# Fitting an antibody to a winged helix-turn-helix regulator

How does an antibody hold on to a surface where greasy side chains sit right beside charged ones? Covering a valine or an isoleucine is usually favorable, but taking water away from a glutamate or an exposed backbone group has a cost unless a new partner steps in. Our site, a stretch of strands and loops on a winged helix-turn-helix transcriptional regulator from Chloroflexota, poses both problems at once.

Target sequence: MDPAILSSHDIVLNDESHEVIVRGELVHLTPIEYQLLRYLMSSPDRPVSKDTLFQNVWGYDMAGGTNLVEVAMRRLREKIEQDPSQPVYLLTVRGAGYKFNSQGVENQGAANQAA

Starting antibody Fv: VH: QVQLQESGAELVRPGASVKLSCKASGYDFTRLEMNWVKQRPGQGLEWIGNIYPRFVYANYNQKFKDKATLTVDKSSNTAYIQLSSPTSEDSAVYYCTRRKKYDFYWGQGTTLTVSA VL: DIQLTQSPALMSASPGEKVTMTCSASSSIRDVYWYQQKPRSSPKPWIYLTSKLESGVPARFSGSGSGTSYSLTISSMEAEDAATYYCQQHNYYPWTFGGGTKLELK

Every structure and every effect on binding described here is a computer prediction, not a measurement. Antibody residues carry H: for the heavy chain or L: for the light chain, and are numbered sequentially along each chain. Residues without a prefix belong to the target.

In the starting model, the heavy chain's second binding loop, CDR-H2, lies across Ile5, Val12 and Ile21, while CDR-H1 and CDR-H3 hydrogen-bond to the backbone of the loop from Arg23 to Leu26. The light chain reaches His9, Asp10, Val105 and Glu106.

## L:Arg30Ile, L:His90Ser, L:Asn91Leu and L:Tyr92Phe

With these four changes applied, binding is predicted to be enhanced over the start. L:Arg30 had a salt bridge to Asp10 and touched Val105, whereas isoleucine rests against Val88. L:Leu91 meets Tyr89, where asparagine only grazed His9. L:Phe92 lies against His9, Gly104 and Val105 without tyrosine's hydrogen bonds to the target backbone, and L:Ser90, like histidine before it, hardly reaches Asp10.

Trading exposed polar bonds for nonpolar contact may pay here, though no one change can take the credit. All four carry forward.

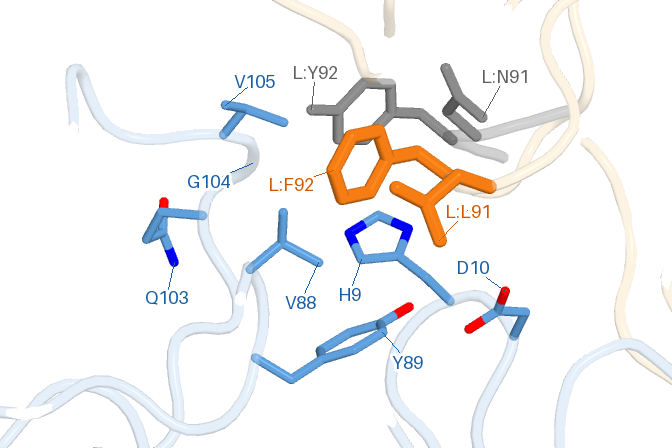
L:Tyr92Phe and L:Asn91Leu near His9, Tyr89 and Val105, with old side chains in gray, new ones in orange and target residues in blue. Dashes in these pictures mark polar contacts in a single prediction; the discussion ignores those that don't recur across predictions.

## H:Arg31Ser, H:Arg99Glu, L:Leu91Met and L:Tyr93Trp

Modeling suggests that this set greatly loosens binding compared with the best design so far. No reliable pose emerges, so only the old contacts can guide us. H:Arg31 held Leu26, H:Arg99 lay against Arg23, L:Leu91 touched Tyr89, and L:Tyr93 covered His9 and Asp10. Removing two positive charges and adding a negative one may suit this acid-rich site poorly. The set is dropped.

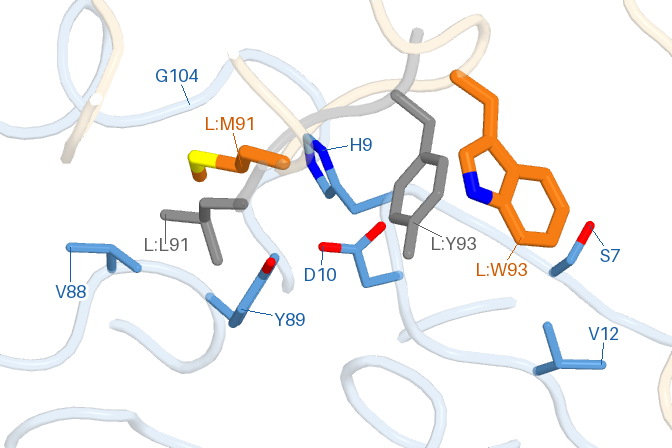
L:Tyr93Trp and L:Leu91Met, shown with His9, Asp10, Val88 and Tyr89.

## H:Phe55Tyr and L:Phe92Val

With this pair, the antibody is expected to bind far more loosely, and its position on the target becomes uncertain. H:Phe55 sat among Ile5, Val12, Asn14, Glu19 and Ile21. Tyrosine adds only a hydroxyl, but burying one beside hydrocarbon can be costly. Alternatively, valine may be too short to replace the L:Phe92 ring against His9, Gly104 and Val105. Both phenylalanines stay.

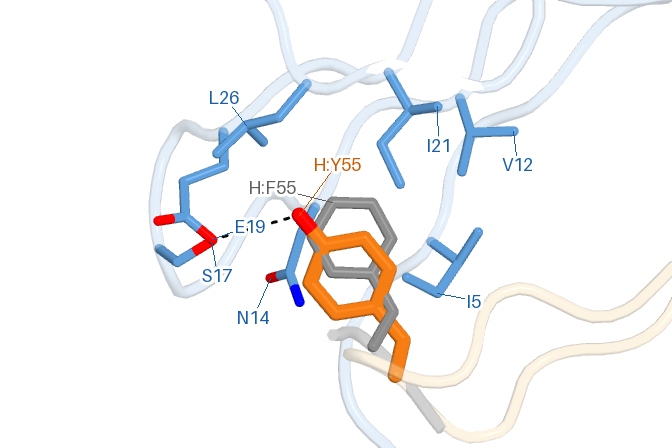
H:Phe55Tyr among Ile5, Val12, Asn14, Glu19 and Ile21.

## H:Phe55Lys and H:Lys100Tyr

These changes severely compromise predicted affinity, leaving no trustworthy complex to inspect. Lysine might look like a partner for Glu19, but a flexible, charged chain is probably a poor cover for Ile5, Val12 and Ile21. Replacing H:Lys100 also removes a positive charge next to Glu25. Neither change is kept.

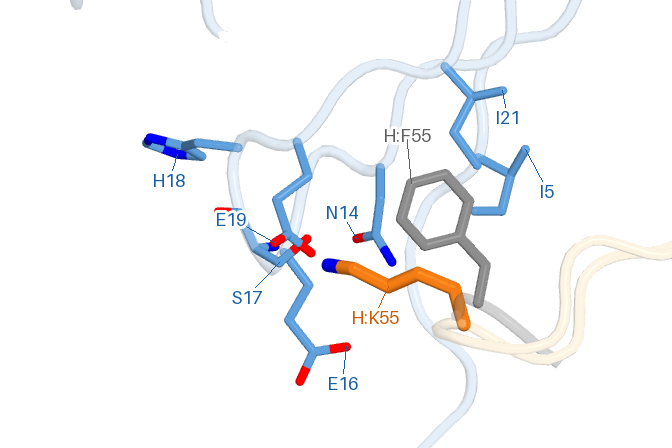
H:Phe55Lys laid onto the earlier design's pose, near Ile5, Asn14, Glu19 and Ile21.

## L:Asp31Ser and L:Leu91Ser

This variant's computed binding outperforms the best design so far. L:Asp31 was hydrogen-bonded to Gln82, which the serine only brushes. L:Ser91 replaces leucine's packing against Tyr89 with a hydrogen bond from its own backbone. Elsewhere, L:Ile30 gains contact with Gln82 and H:Tyr57 with Ser7, while H:Lys101 leaves Glu25.

Smaller side chains may let the loops settle, and shedding a negative charge may help near an acidic surface. Both serines carry forward.

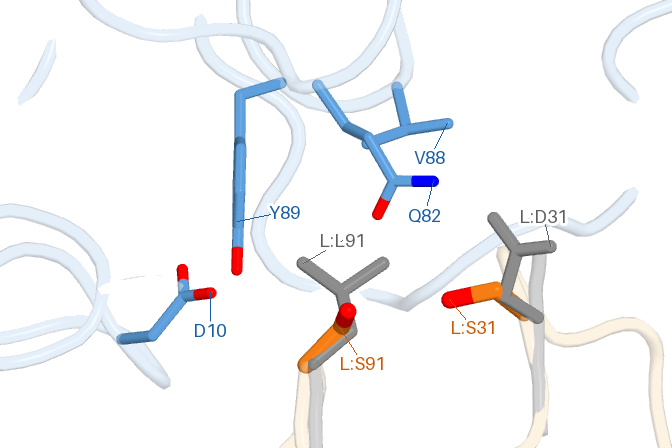
L:Leu91Ser and L:Asp31Ser beside Asp10, Gln82, Val88 and Tyr89.

## H:Tyr52Pro and H:Tyr57Arg

With these two changes, the modeled complex seems much more loosely bound. Proline keeps H:Tyr52's contact with Ile21 but loses Val12. H:Arg57 forms salt bridges to Asp2 and Glu16 while giving up Ser7 and Val12. H:Phe55 also slips off Ile5, and L:Ser91 loses its bond to Tyr89. The new salt bridges apparently cannot make up for thinner aromatic cover on the strands, and the tyrosines stay.

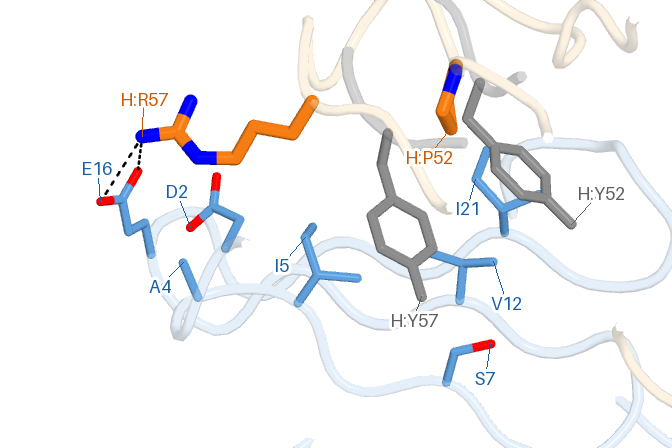
H:Tyr57Arg and H:Tyr52Pro with Asp2, Ile5, Val12, Glu16 and Ile21.

## L:Ser91Leu and L:Tyr93Ser

With this pair applied, predicted binding is roughly maintained. L:Leu91 keeps the backbone bond to Tyr89 and adds contact with Val88. L:Ser93 loses the ring's packing against His9 and Asp10 but retains the backbone bond to His9. In the heavy chain, H:Arg99 gains a salt bridge to Asp10, while H:Arg31 lets go of Leu26 and H:Tyr57 of Val12.

Bonds made by the backbone can survive a change of side chain, which may explain the tolerance. With no clear gain, the best design so far stands.

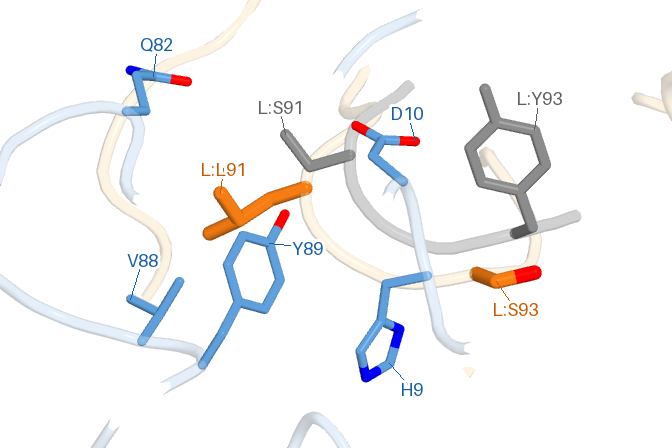
L:Ser91Leu and L:Tyr93Ser near His9, Asp10, Val88 and Tyr89.

## H:Glu33Arg and L:Leu49Asn

The prediction is that this pair loosens binding sharply, and it offers no dependable pose. H:Glu33 lay against Gly24 and bonded to it backbone to backbone, whereas L:Leu49 scarcely reached Gln82. Arginine could make the same backbone bond in principle, so its bulk or reversed charge may be the trouble, though the light-chain change cannot be excluded. Both are set aside.

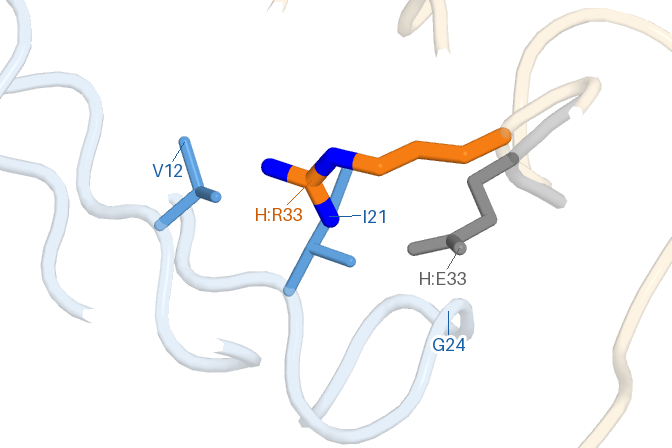
H:Glu33Arg placed on the earlier design's pose, with Val12, Ile21 and Gly24.

## L:Ser91Asn and L:Tyr93His

As for this pair, the antibody is expected to bind about as well as the best design so far. L:Asn91 preserves the backbone bond to Tyr89 and adds a hydrogen bond to Gln82. L:His93 stays on His9 and gains a bond to its backbone, but no longer touches Asp10. Meanwhile H:Arg31 loses its bond to Leu26, and H:Lys100 leaves Glu25. Gains and losses may simply cancel, and the variant is not adopted.

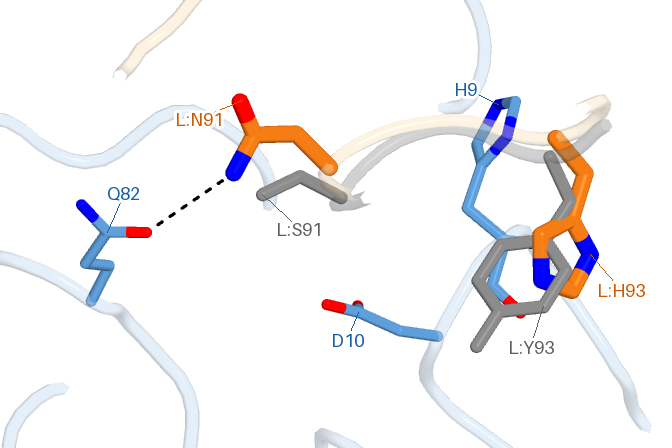
L:Ser91Asn and L:Tyr93His alongside His9, Asp10 and Gln82.

## H:Arg54Tyr and H:Arg99Asp

These changes badly compromise computed affinity, and the antibody cannot be placed with confidence. H:Arg54 formed a salt bridge with Glu19 and leaned on Leu26. Tyrosine could supply packing but not the charge. Aspartate in place of H:Arg99 might seem a natural partner for Arg23, yet the site also holds Asp10 and Glu25, which may repel it. Both arginines stay.

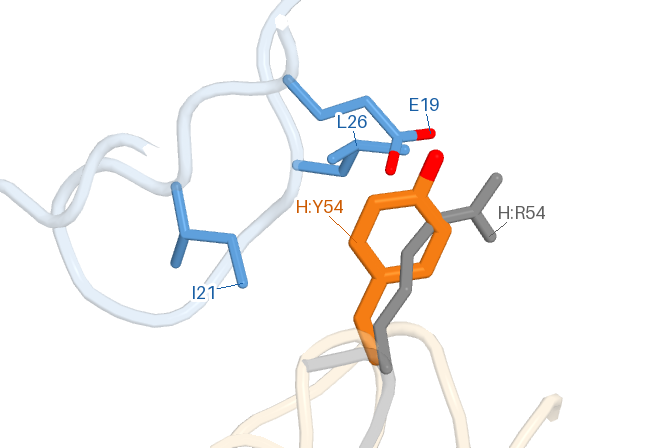
H:Arg54Tyr overlaid on the earlier design's pose, beside Glu19, Ile21 and Leu26.

## H:Phe55Gln, L:Ile30Leu, L:Ser90Asp and L:Ser91His

This variant's predicted binding falls far below the best design so far, with no convincing pose. Glutamine puts a polar amide where H:Phe55 covered the hydrophobic strands, and L:Asp90 puts an acid where serine grazed Asp10. Either could hurt, as could disturbing L:Ile30 at Gln82 and Val88 or L:Ser91 at Tyr89. None of the changes is retained.

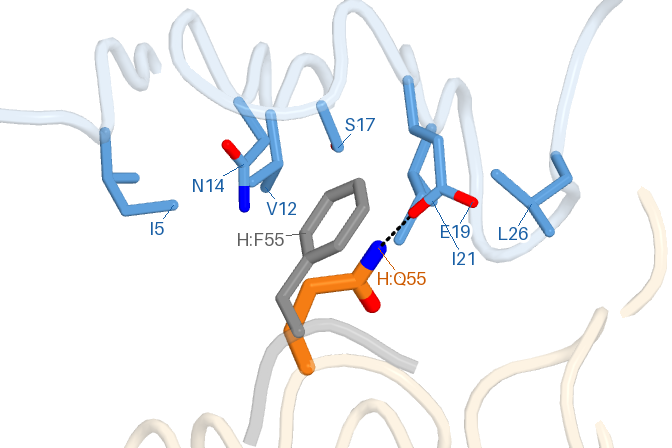
H:Phe55Gln with Ile5, Val12, Asn14, Glu19 and Ile21.

## H:Leu32Ser, H:Phe55Lys, H:Tyr57Thr and H:Tyr102Leu

With these four changes, the complex is computed to be far more loosely bound, and its geometry is unresolved. H:Phe55 and H:Tyr57 both covered Ile5 and Val12, H:Tyr102 hydrogen-bonded to Arg23 and touched Gln82, and H:Leu32 lay against Glu25. Stripping out three rings and a leucine probably removes too much contact surface. The set is discarded.

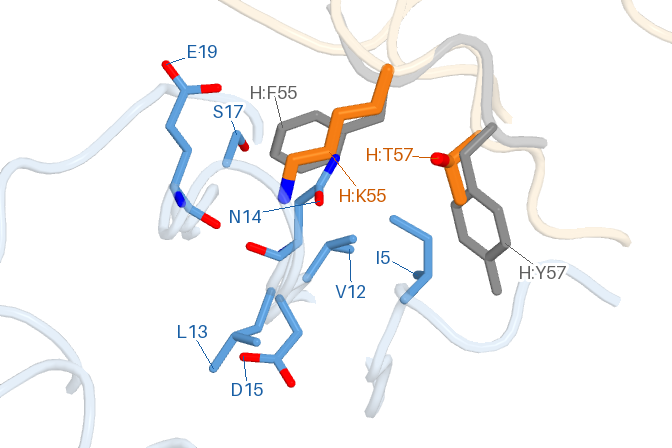
H:Phe55Lys and H:Tyr57Thr laid onto the earlier design's pose, near Ile5, Val12, Asn14 and Glu19.

## H:Leu32Phe, H:Tyr57Arg, L:Ser27Gly and L:Ser91Lys

With this set applied, binding is predicted to be reduced. L:Lys91 is well connected, hydrogen-bonding to Tyr89 and to the backbones of Asp10 and Gly104, and H:Phe32 keeps leucine's contact with Glu25. However, L:Gly27 loses Glu106, and L:Tyr93 loses its bond to His9. H:Arg57 retains only Ile5, and neighboring H:Phe55 comes away from Ile5 and Val12.

Once more, added polar bonds do not seem to offset weaker packing on the strands. The best design so far is unchanged.

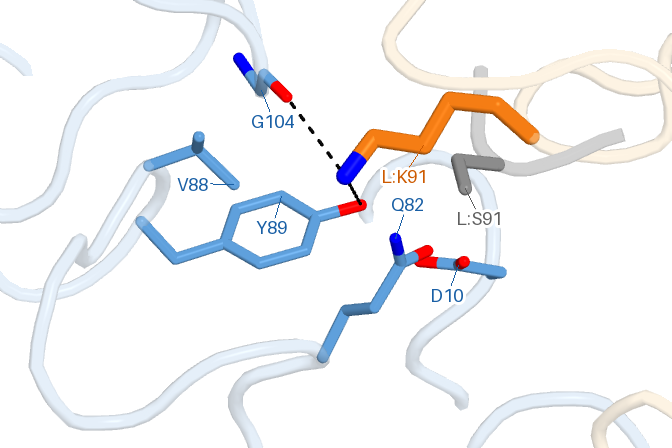
L:Ser91Lys among Asp10, Gln82, Val88, Tyr89 and Gly104.

## H:Glu33Gln, H:Tyr57Phe, L:Ile30Asn and L:Ser91Asn

The modeled complex suggests that these changes loosen binding a great deal. H:Phe57 keeps tyrosine's partners, L:Asn91 keeps the bond to Tyr89, and L:Asn30 stays against Gln82 and Val88 while adding a bond to the Gln86 backbone. The visible losses are in CDR-H1: H:Gln33 no longer hydrogen-bonds to Gly24, H:Leu32 leaves Glu25, and H:Arg31 leaves Leu26.

Losing Leu26 was tolerated earlier, so the wider loosening of this loop may be what matters, though the contacts do not identify the responsible change. The variant is dropped.

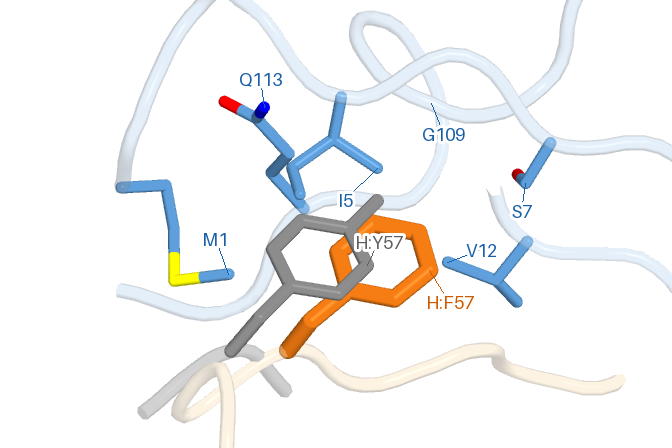
H:Tyr57Phe beside Ile5, Ser7 and Val12.

## H:Arg54Leu, H:Tyr57Trp, L:Ser90Gly and L:Phe92Ser

Carrying these four changes, the antibody is expected to bind much more loosely, and no credible pose is found. Leucine cannot replace H:Arg54's salt bridge to Glu19, and serine lacks the ring that L:Phe92 set against His9, Gly104 and Val105. Tryptophan might also crowd Ile5, Ser7 and Val12, while glycine could make CDR-L3 floppier. These changes are not kept.

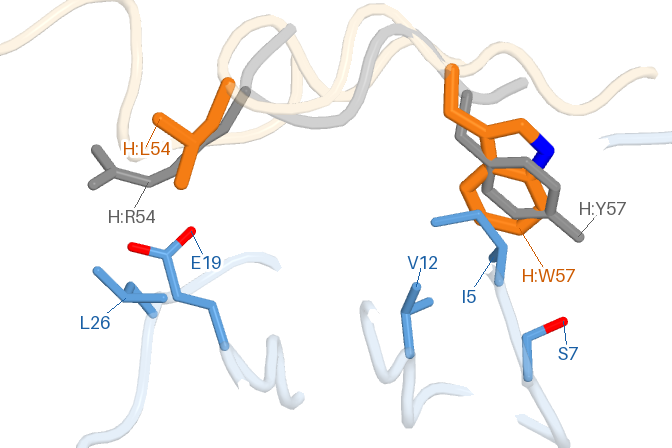
H:Tyr57Trp and H:Arg54Leu with Ile5, Ser7, Val12, Glu19 and Leu26.

## The resulting design

The best design overall combines L:Arg30Ile, L:Asp31Ser, L:His90Ser, L:Asn91Ser and L:Tyr92Phe with the original heavy chain. It is predicted to bind better than the start, and its interface is modeled with confidence.

Final sequence: VH: QVQLQESGAELVRPGASVKLSCKASGYDFTRLEMNWVKQRPGQGLEWIGNIYPRFVYANYNQKFKDKATLTVDKSSNTAYIQLSSPTSEDSAVYYCTRRKKYDFYWGQGTTLTVSA VL: DIQLTQSPALMSASPGEKVTMTCSASSSIISVYWYQQKPRSSPKPWIYLTSKLESGVPARFSGSGSGTSYSLTISSMEAEDAATYYCQQSSFYPWTFGGGTKLELK

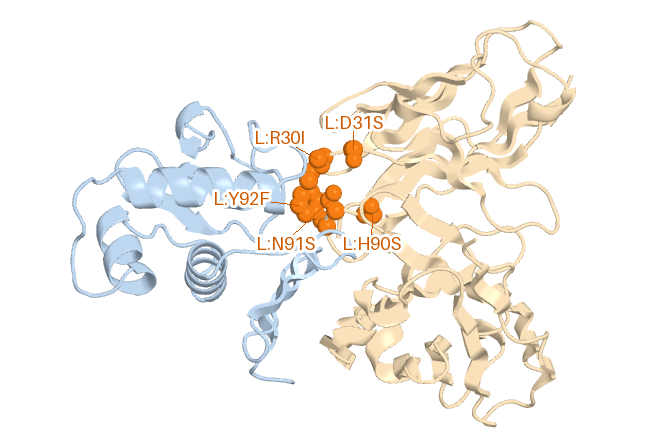
The whole final complex, with the target in pale blue, the antibody in pale orange and side chains that differ from the start as orange spheres.

## What this target wants from a binder

Every variant combines several changes, so lessons about single positions are inferences. Most consistently, the predictions favor aromatic cover over Ile5, Val12 and Ile21, supplied by H:Tyr52, H:Phe55 and H:Tyr57. Every variant that puts something more polar in place of H:Phe55, even tyrosine, fares far worse.

Around that patch, they favor positive charge at H:Arg54, opposite Glu19, and at H:Arg99. They also favor a close fit to the Arg23 to Leu26 loop, with backbone bonds from H:Glu33 and H:Lys101 and a hydrogen-bonding ring at H:Tyr102.

On the light chain, the favored combination is nonpolar L:Ile30 near Val88, aromatic L:Phe92 against His9 and Val105, and small, neutral L:Ser31 and L:Ser90. L:Ser91 and L:Tyr93 bond through their backbones and appear to accept several other side chains.

The predictions argue against trading rings on the strands for charged or small residues, turning interface arginines into acids, and accepting extra hydrogen bonds or salt bridges at the expense of the hydrophobic patch.